# Reshaping a minibinder for GroES

Our target was the co-chaperonin GroES from Synechococcales.

Target sequence: MAAVSLSVSTVKPLGDRVFVKVSESEEKTAGGILLPDTAKEKPQVGEVVQVGPGKRNDDGSRQAPEVGVGDKVLYSKYAGTDIKLSTDEYVLLSEKDILAVVN

Starting minibinder: GISEEEIDRIAEALEDALEDLDVDALFGEYEDPPDEYDFDPNIILIADDEDDDGRVRVYVPYYNENQREALERLIREVARRFGLEVEIKARKEN

Structure prediction before any mutation:
């Protein structure tokens, strides 16, 4: 059963939009001192919390989303719309903003 | 709170209304349109059961005030069809 605060049943992206919870990149956590290197240029990783019904075609049918709830996705750091709920950060992306699924 | 079926139907109705919106009227008269002419806003509906106030929060980006007004008007019209109160969270995009 999903958590009460932001369960799958309470969030509905439109169209081809995907609601992603932003993850901290845990790969960069070692020394505590912020280093300017190529690691800061990596795209963001997040976990899909909810998906829209898919892009509507010209004939009214839907193209099913290629990602699903629970998938980990790689996306451009500057893509989408940032949404902060309570203490957590989310991003609302279009499917085109998702670079890869990184299960 | 709002049921999953109700929020789905509102989302579908909103998407239908957005498709009927005259995008050329929103952008064709302005000297300074956004980089993309495809009116495909990042919209999400959120019903938070913990508050249980019966409102649906609608997050919507906009590029200019005319667009914001059109989107808010459209969203409120759809919400009125369902007898629901909405809280619109409009965010200006750069």
């Amino acid at each position: 059963m999903a958590a009460v605060s932001l369960s799958v049943s309470t969030v509905k992206p439109l169209g081809d939009r995907v609601f992603v919870k932003v993850s901290e990149s845990e790969e960069k956590t070692a020394g505590g001192i912020l280093l300017p290197d190529t690691a800061k240029e990596k795209p963001q990783v997040g976990e899909v919390v909810q998906v829209g019904p898919g892009k509507r075609n010209d004939d009214g049918s839907r193209q099913a989303p290629e990602v699903g709830v629970g998938d980990k996705v790689l996306y451009s750091k500057y893509a989408g719309t940032d949404i902060k709920l309570s203490t957590d950060e989310y991003v609302l992306l279009s499917e085109k903003d998702i670079l890869a699924v990184v299960n | 709170g709002i049921s999953e079926e109700e929020i789905d139907r509102i989302a579908e109705a909103l998407e239908d209304a957005l498709e009927d919106l005259d995008v050329d009227a929103l952008f064709g008269e302005y000297e300074d349109p956004p980089d993309e002419y495809d009116f495909d806003p990042n919209i999400i509906l959120i019903a938070d059961d913990e508050d249980d106030d019966g409102r649906v929060r609608v997050y919507v980006p906009y590029y200019n005030e005319n667009q914001r007004e059109a989107l808010e008007r459209l969203i409120r019209e759809v919400a009125r069809r369902f007898g629901l109160e909405v809280e619109i969270k409009a965010r200006k995009e750069n």

Every structure and binding outcome here came from a model, and none was measured.

## Mutant 1

We began with Asp8→His, Ile43→Leu, Leu45→Val and Ile46→Thr; the binder was now predicted to bind far less readily than the starting design, our first baseline. Binder Asp8 had formed a salt bridge with target Lys12. Binder Ile43 and Leu45 had made backbone hydrogen bonds to the target while packing against its Leu14, and binder Ile46 had rested on target Leu85. The mutant could not be placed reliably, so we could not tell which replacement hurt.

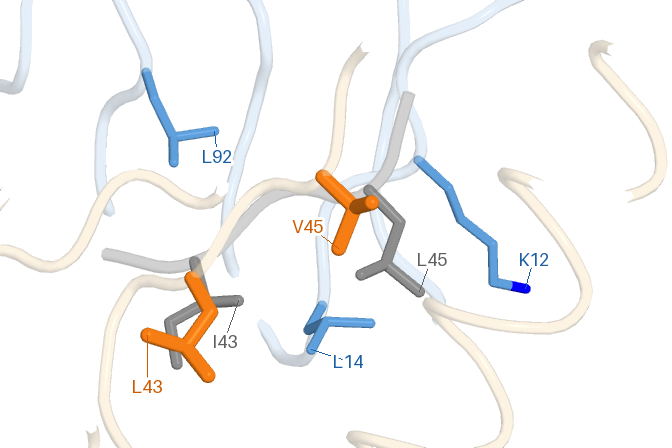
Ile43→Leu and Leu45→Val, with old side chains gray, new ones orange, and target Lys12, Leu14 and Leu92 blue. Here and below, any dashes link polar atoms that lie close in one sampled model; a bond that most other predictions lack is treated as absent in the text.

## Mutant 2

The Asp38→Glu, Asp40→Met and Asn42→Asp mutant roughly paralleled the baseline in predicted binding and was not kept. Binder Glu38 gained a salt bridge to target Lys96, while the bridge to target Arg17 passed from binder position 40 to 42. Among other losses, binder Ile43 gave up its backbone hydrogen bond with target Leu14. Gains and losses may simply have cancelled.

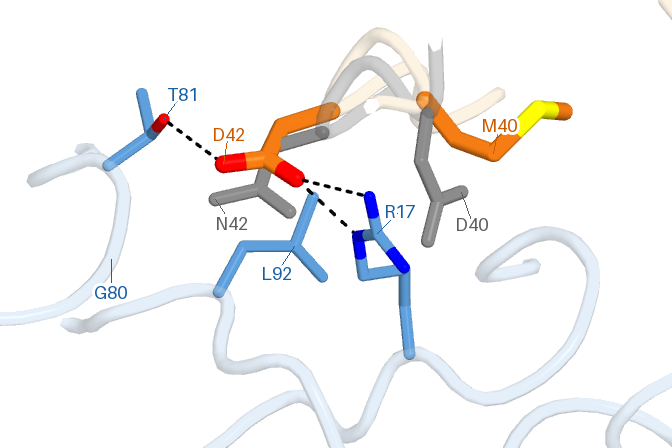
Asn42→Asp and Asp40→Met, with target Arg17, Thr81 and Leu92.

## Mutant 3

With Glu19→Asp, Leu45→Ile and Arg57→Glu, the computed verdict was essentially no change, so the baseline stayed. The shorter acid at binder position 19 still reached target Arg56. Binder Ile45 kept its backbone bond to target Lys12 but no longer packed against target Leu14, and binder position 57 lost only a faint touch on target Leu85.

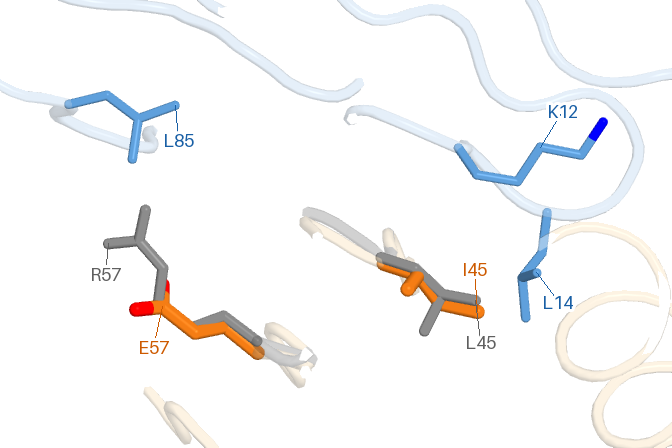
Leu45→Ile and Arg57→Glu, with target Lys12, Leu14 and Leu85.

## Mutant 4

Our model suggested that Glu12→Leu, Asp16→Asn, Glu19→Asp and Leu45→Met hindered recognition of the target. No dependable complex emerged. The original acids all lay on the binder's first helix near target Arg56, so removing negative charge there may have mattered. So may the more flexible methionine on the binder's first strand.

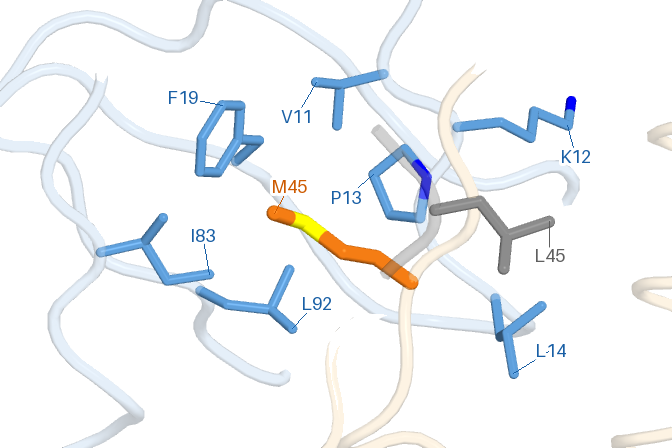
Leu45→Met, with target residues including Lys12, Pro13 and Leu14.

## Mutant 5

Next came Asn42→Asp, Ile44→Val, Asp49→Pro and Tyr59→Phe; the binder was now expected to bind more readily. In the loop before the first strand, binder Asp42 kept the hydrogen bond to target Thr81 and added a charge pairing with target Arg17. The smaller binder Val44 still covered target Pro13 and Leu92, but not Val11 or Phe19; binder Ile46 picked up that Val11.

Beyond the strand, binder Pro49 settled against target Val8 and Ser9, where aspartate had made no lasting contact. On the second strand, binder Phe59 reached target Leu85 as well as Ile83, a greasy patch that plausibly suited a ring without a hydroxyl. No single replacement could claim the credit, and all four entered the new baseline.

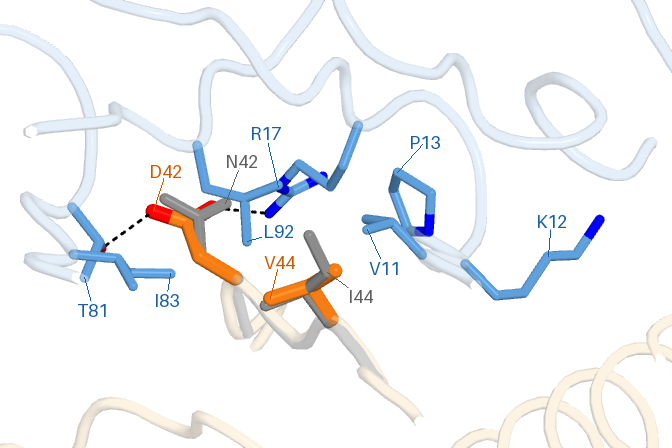
Ile44→Val and Asn42→Asp, with target Val11, Pro13, Arg17, Thr81 and Leu92.

## Mutant 6

The Glu4→His, Leu45→Val, Ala47→Ser and Glu50→Asp mutant greatly underperformed that baseline in modelled binding. Yet the strand's backbone bonds survived, and binder His4 gained a hydrogen bond to target Ser9. What went missing was packing on target Leu14, both from position 45 and from the binder's own Leu14. Perhaps new polar contacts could not repay the uncovering of that hydrophobic side chain.

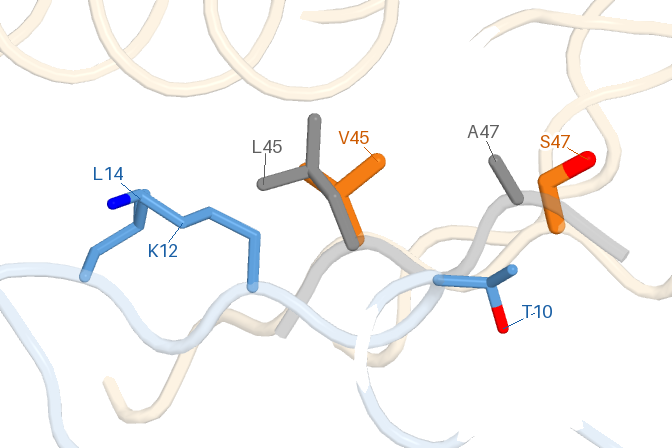
Leu45→Val and Ala47→Ser, with target Thr10, Lys12 and Leu14.

## Mutant 7

When Glu4→Asn, Ile7→Thr, Pro41→Asp and Leu45→Trp were introduced, the predicted verdict was severe impairment. Binder Ile7 had leaned on target Thr10 and Lys12, and threonine offered less nonpolar surface. Tryptophan may also have been too bulky beside target Leu14. Without a trustworthy structure, these remained guesses.

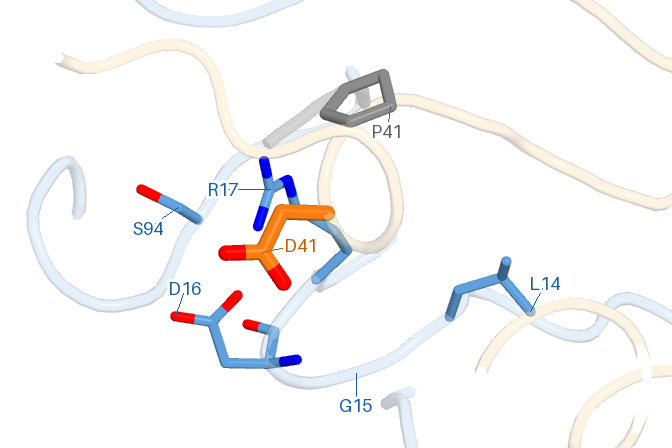
Pro41→Asp, laid onto the earlier design's pose, with target Gly15, Asp16 and Arg17.

## Mutant 8

The model indicated that Ala11→Gly, Pro41→Glu, Val44→Ala and Asp48→Ser strongly hindered recognition, and it found no convincing arrangement. Alanine at binder position 44 would have covered less of target Pro13 and Leu92. Glycine removed the methyl group that had met target Lys12, and may have loosened the binder's first helix.

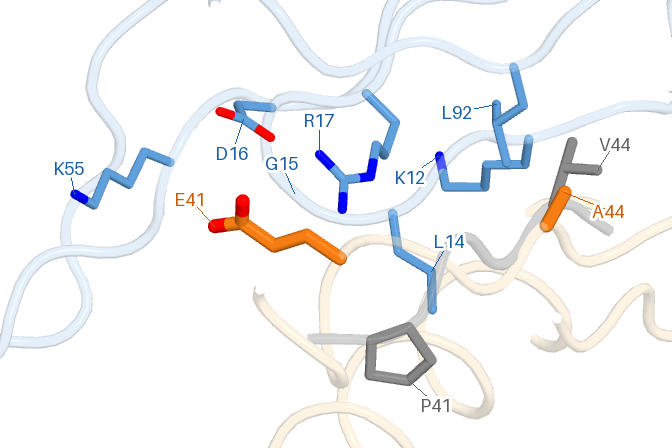
Val44→Ala and Pro41→Glu, with target Leu14, Asp16, Arg17 and Leu92.

## Mutant 9

Then came Asp40→Met alone; the binder was now predicted to bind less readily. Methionine kept the backbone hydrogen bond to target Arg17 but could not form the salt bridge. As in mutant 2, binder Ile43 also lost its backbone bond with target Leu14. The aspartate therefore seemed both to pair with the arginine and to position the loop. In mutant 2, the accompanying replacements may have masked this cost.

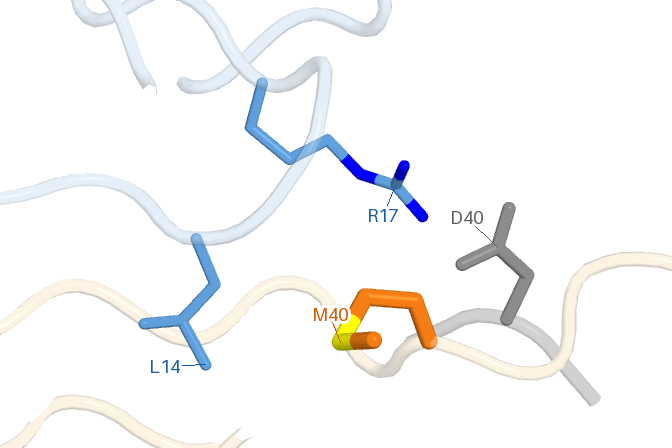
Asp40→Met, with target Leu14 and Arg17.

## Mutant 10

The Pro41→Ile, Ile43→Glu, Phe59→Arg and Glu93→Val mutant fell far short of the baseline in computed binding. Its placement was uncertain, but the old contacts offered a clue. Binder Ile43 had lain against target Leu14, and binder Phe59 against target Ile83 and Leu85. Charged side chains were probably poor partners for either oily surface.

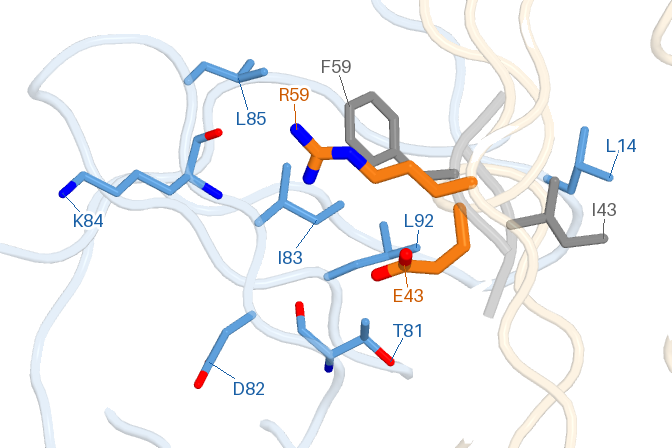
Ile43→Glu and Phe59→Arg, laid onto the earlier design's pose, with target Leu14, Ile83 and Leu85.

## Mutant 11

For Glu19→Asp, Val44→Phe and Leu45→Ser, the modelled verdict was a large impairment, with no settled binding geometry. The shorter acid had been tolerated in mutant 3, so suspicion fell on the binder's strand. Phenylalanine may have crowded target Pro13 and Leu92, while serine offered little to target Leu14.

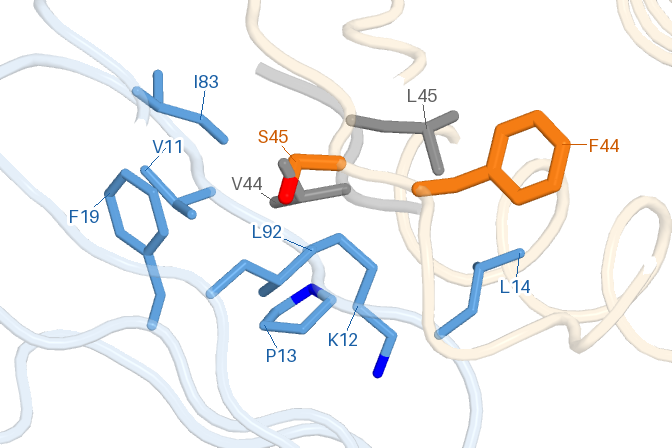
Val44→Phe and Leu45→Ser, laid onto the earlier design's pose, with target Pro13, Leu14, Phe19 and Leu92.

## Mutant 12

Our model suggested that Ala11→Thr, Asp42→Glu and Val44→Ile sharply hindered recognition. There was no reliable complex to explain why. Isoleucine had served at binder position 44 in the starting design, so likelier causes were a branched threonine crowding target Lys12, or a longer acid fitting poorly between target Arg17 and Thr81.

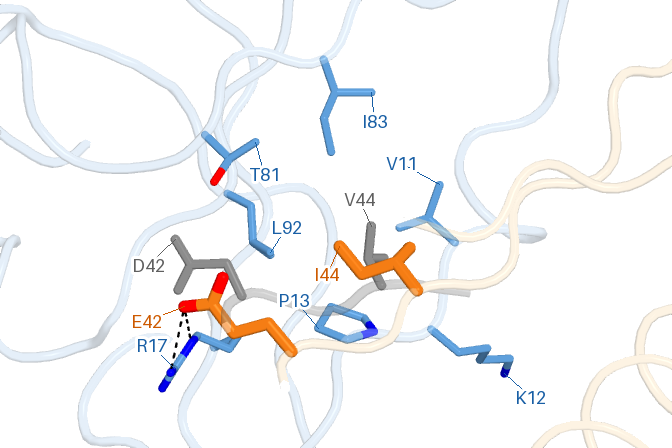
Asp42→Glu and Val44→Ile, with target Pro13, Arg17, Thr81 and Leu92.

## Mutant 13

With Ile7→Leu, Asp38→Glu and Ala47→Tyr, the binder was predicted to bind more readily, and this became the baseline. The replaced residues' own contacts did not explain it. Binder Leu7 still met target Thr10 and Lys12, binder Tyr47 kept the backbone bond to target Thr10, and binder Glu38 found no steady partner.

Elsewhere, binder Glu4 gained a salt bridge to target Lys12 as binder Ala11 left it, and binder Glu50 reached target Val8. Binder Asp40 also no longer sat close to the like-charged target Asp16. A subtle repositioning may have been responsible.

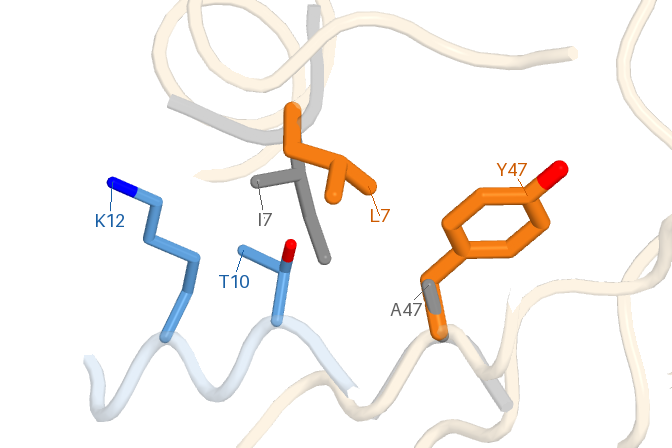
Ile7→Leu and Ala47→Tyr, with target Thr10 and Lys12.

## Mutant 14

The Glu19→Gln, Asp40→Glu, Leu45→Ile and Pro49→Val mutant underperformed the baseline by a wide margin in predicted binding. Binder Glu40 lost the salt bridge to target Arg17 and sat near target Asp16, where repulsion was likely. Binder Glu15 also lost its bridge to target Arg56. A new backbone bond from binder Val49 to target Val8 evidently did not compensate.

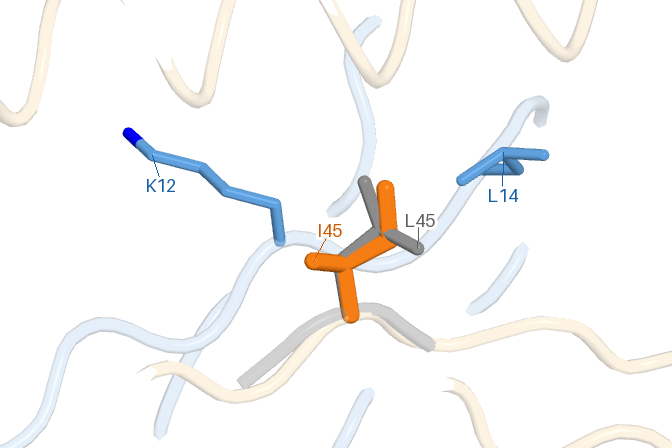
Leu45→Ile, with target Lys12 and Leu14.

## Mutant 15

When Arg91→Leu was introduced alone, the computed verdict was improvement, and it joined the baseline. On the binder's third strand, arginine had hydrogen-bonded to the backbone of target Asp82; leucine merely brushed target Thr81, Asp82 and Ile83. Meanwhile, binder Ala11 gained packing on target Leu14. A nonpolar side chain may have let the binder seat better, although such light contacts explained the gain only partly.

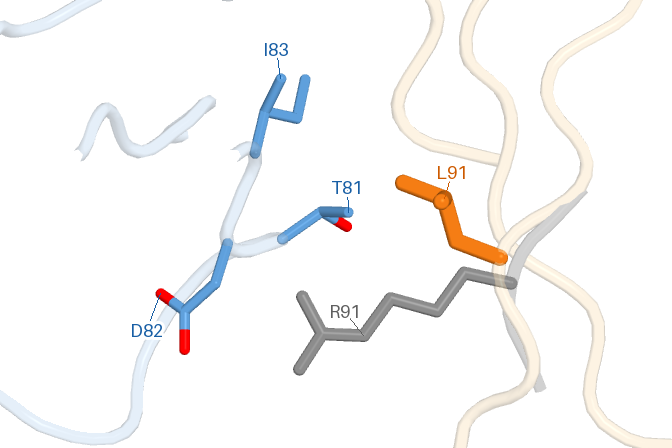
Arg91→Leu, with target Thr81, Asp82 and Ile83.

## Mutant 16

The model indicated that Asn66→His had little effect on recognition, and it was not carried forward. That fitted its location on the binder's second helix, where neither side chain consistently reached the target.

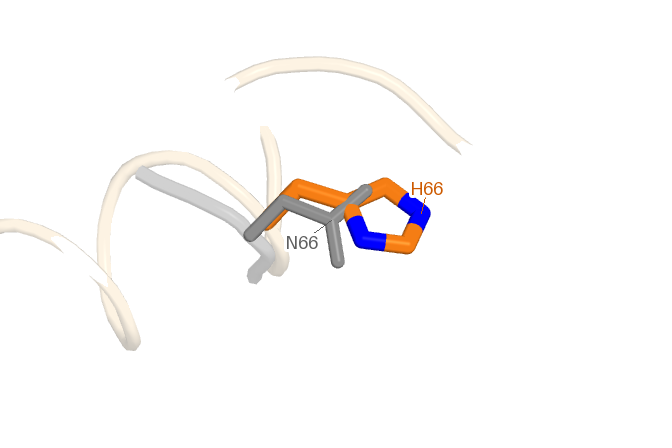
Asn66→His, with no target residue near enough to draw.

## Mutant 17

With Glu4→Asp, Leu7→Ile, Glu15→Leu and Leu91→Arg, the binder was expected to bind far less readily. Binder Leu15 found packing on target Leu14, Gly15 and Arg62, but surrendered glutamate's salt bridges to target Arg56 and Arg62. Binder Asp4 traded packing for a hydrogen bond to target Thr10, and binder Ala11 left target Leu14. The lost charge may have mattered despite new contacts nearby, but positions 7 and 91 had also reverted, so the blame could not be separated.

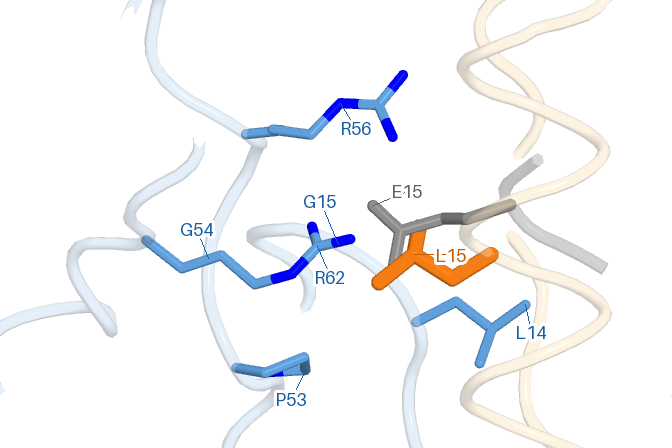
Glu15→Leu, with target Leu14, Gly15, Arg56 and Arg62.

## What the predictions favored

The best design was mutant 15, predicted to bind far better than the start, with a confidently modelled interface. It carried Ile7→Leu, Asp38→Glu, Asn42→Asp, Ile44→Val, Ala47→Tyr, Asp49→Pro, Tyr59→Phe and Arg91→Leu.

Final sequence: GISEEELDRIAEALEDALEDLDVDALFGEYEDPPDEYEFDPDIVLIYDPEDDDGRVRVFVPYYNENQREALERLIREVARRFGLEVEIKALKEN

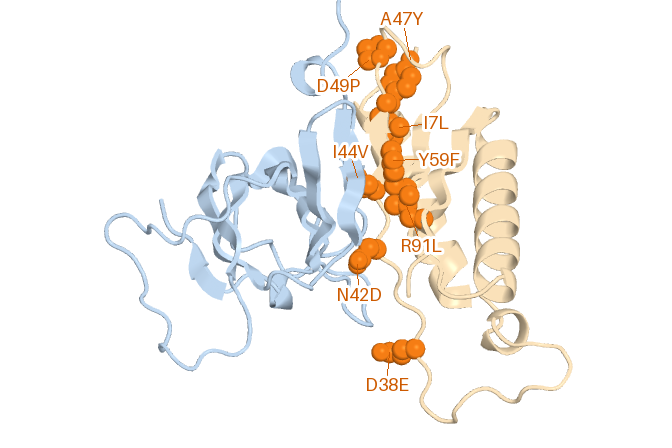
The whole final complex, with the target pale blue, the binder pale orange and side chains that differ from the start as orange spheres.

So what did this target want? The predictions favored a binder that paired its backbone at positions 43, 45 and 47 with target Leu14, Lys12 and Thr10. Around that pairing they favored nonpolar side chains: binder Ile43 and Ala11 on target Leu14, binder Val44 on target Pro13 and Leu92, binder Ile46 on target Val11 and Phe19, and binder Phe59 on target Ile83 and Leu85. Leucine beat arginine at binder position 91, and no mutant that replaced binder Leu45 came out ahead.

They also favored acids facing the target's positive charges: binder Asp40 and Asp42 at target Arg17, binder Asp8 at target Lys12, and binder Glu15, Asp16 and Glu19 around target Arg56 and Arg62.

The clearest thing to avoid was replacing binder Asp40 with methionine. Less certainly, because those replacements came in groups, the predictions argued against stripping acids from the binder's first helix, putting charges at its positions 43 and 59, and placing very small or bulky side chains at 44 and 45.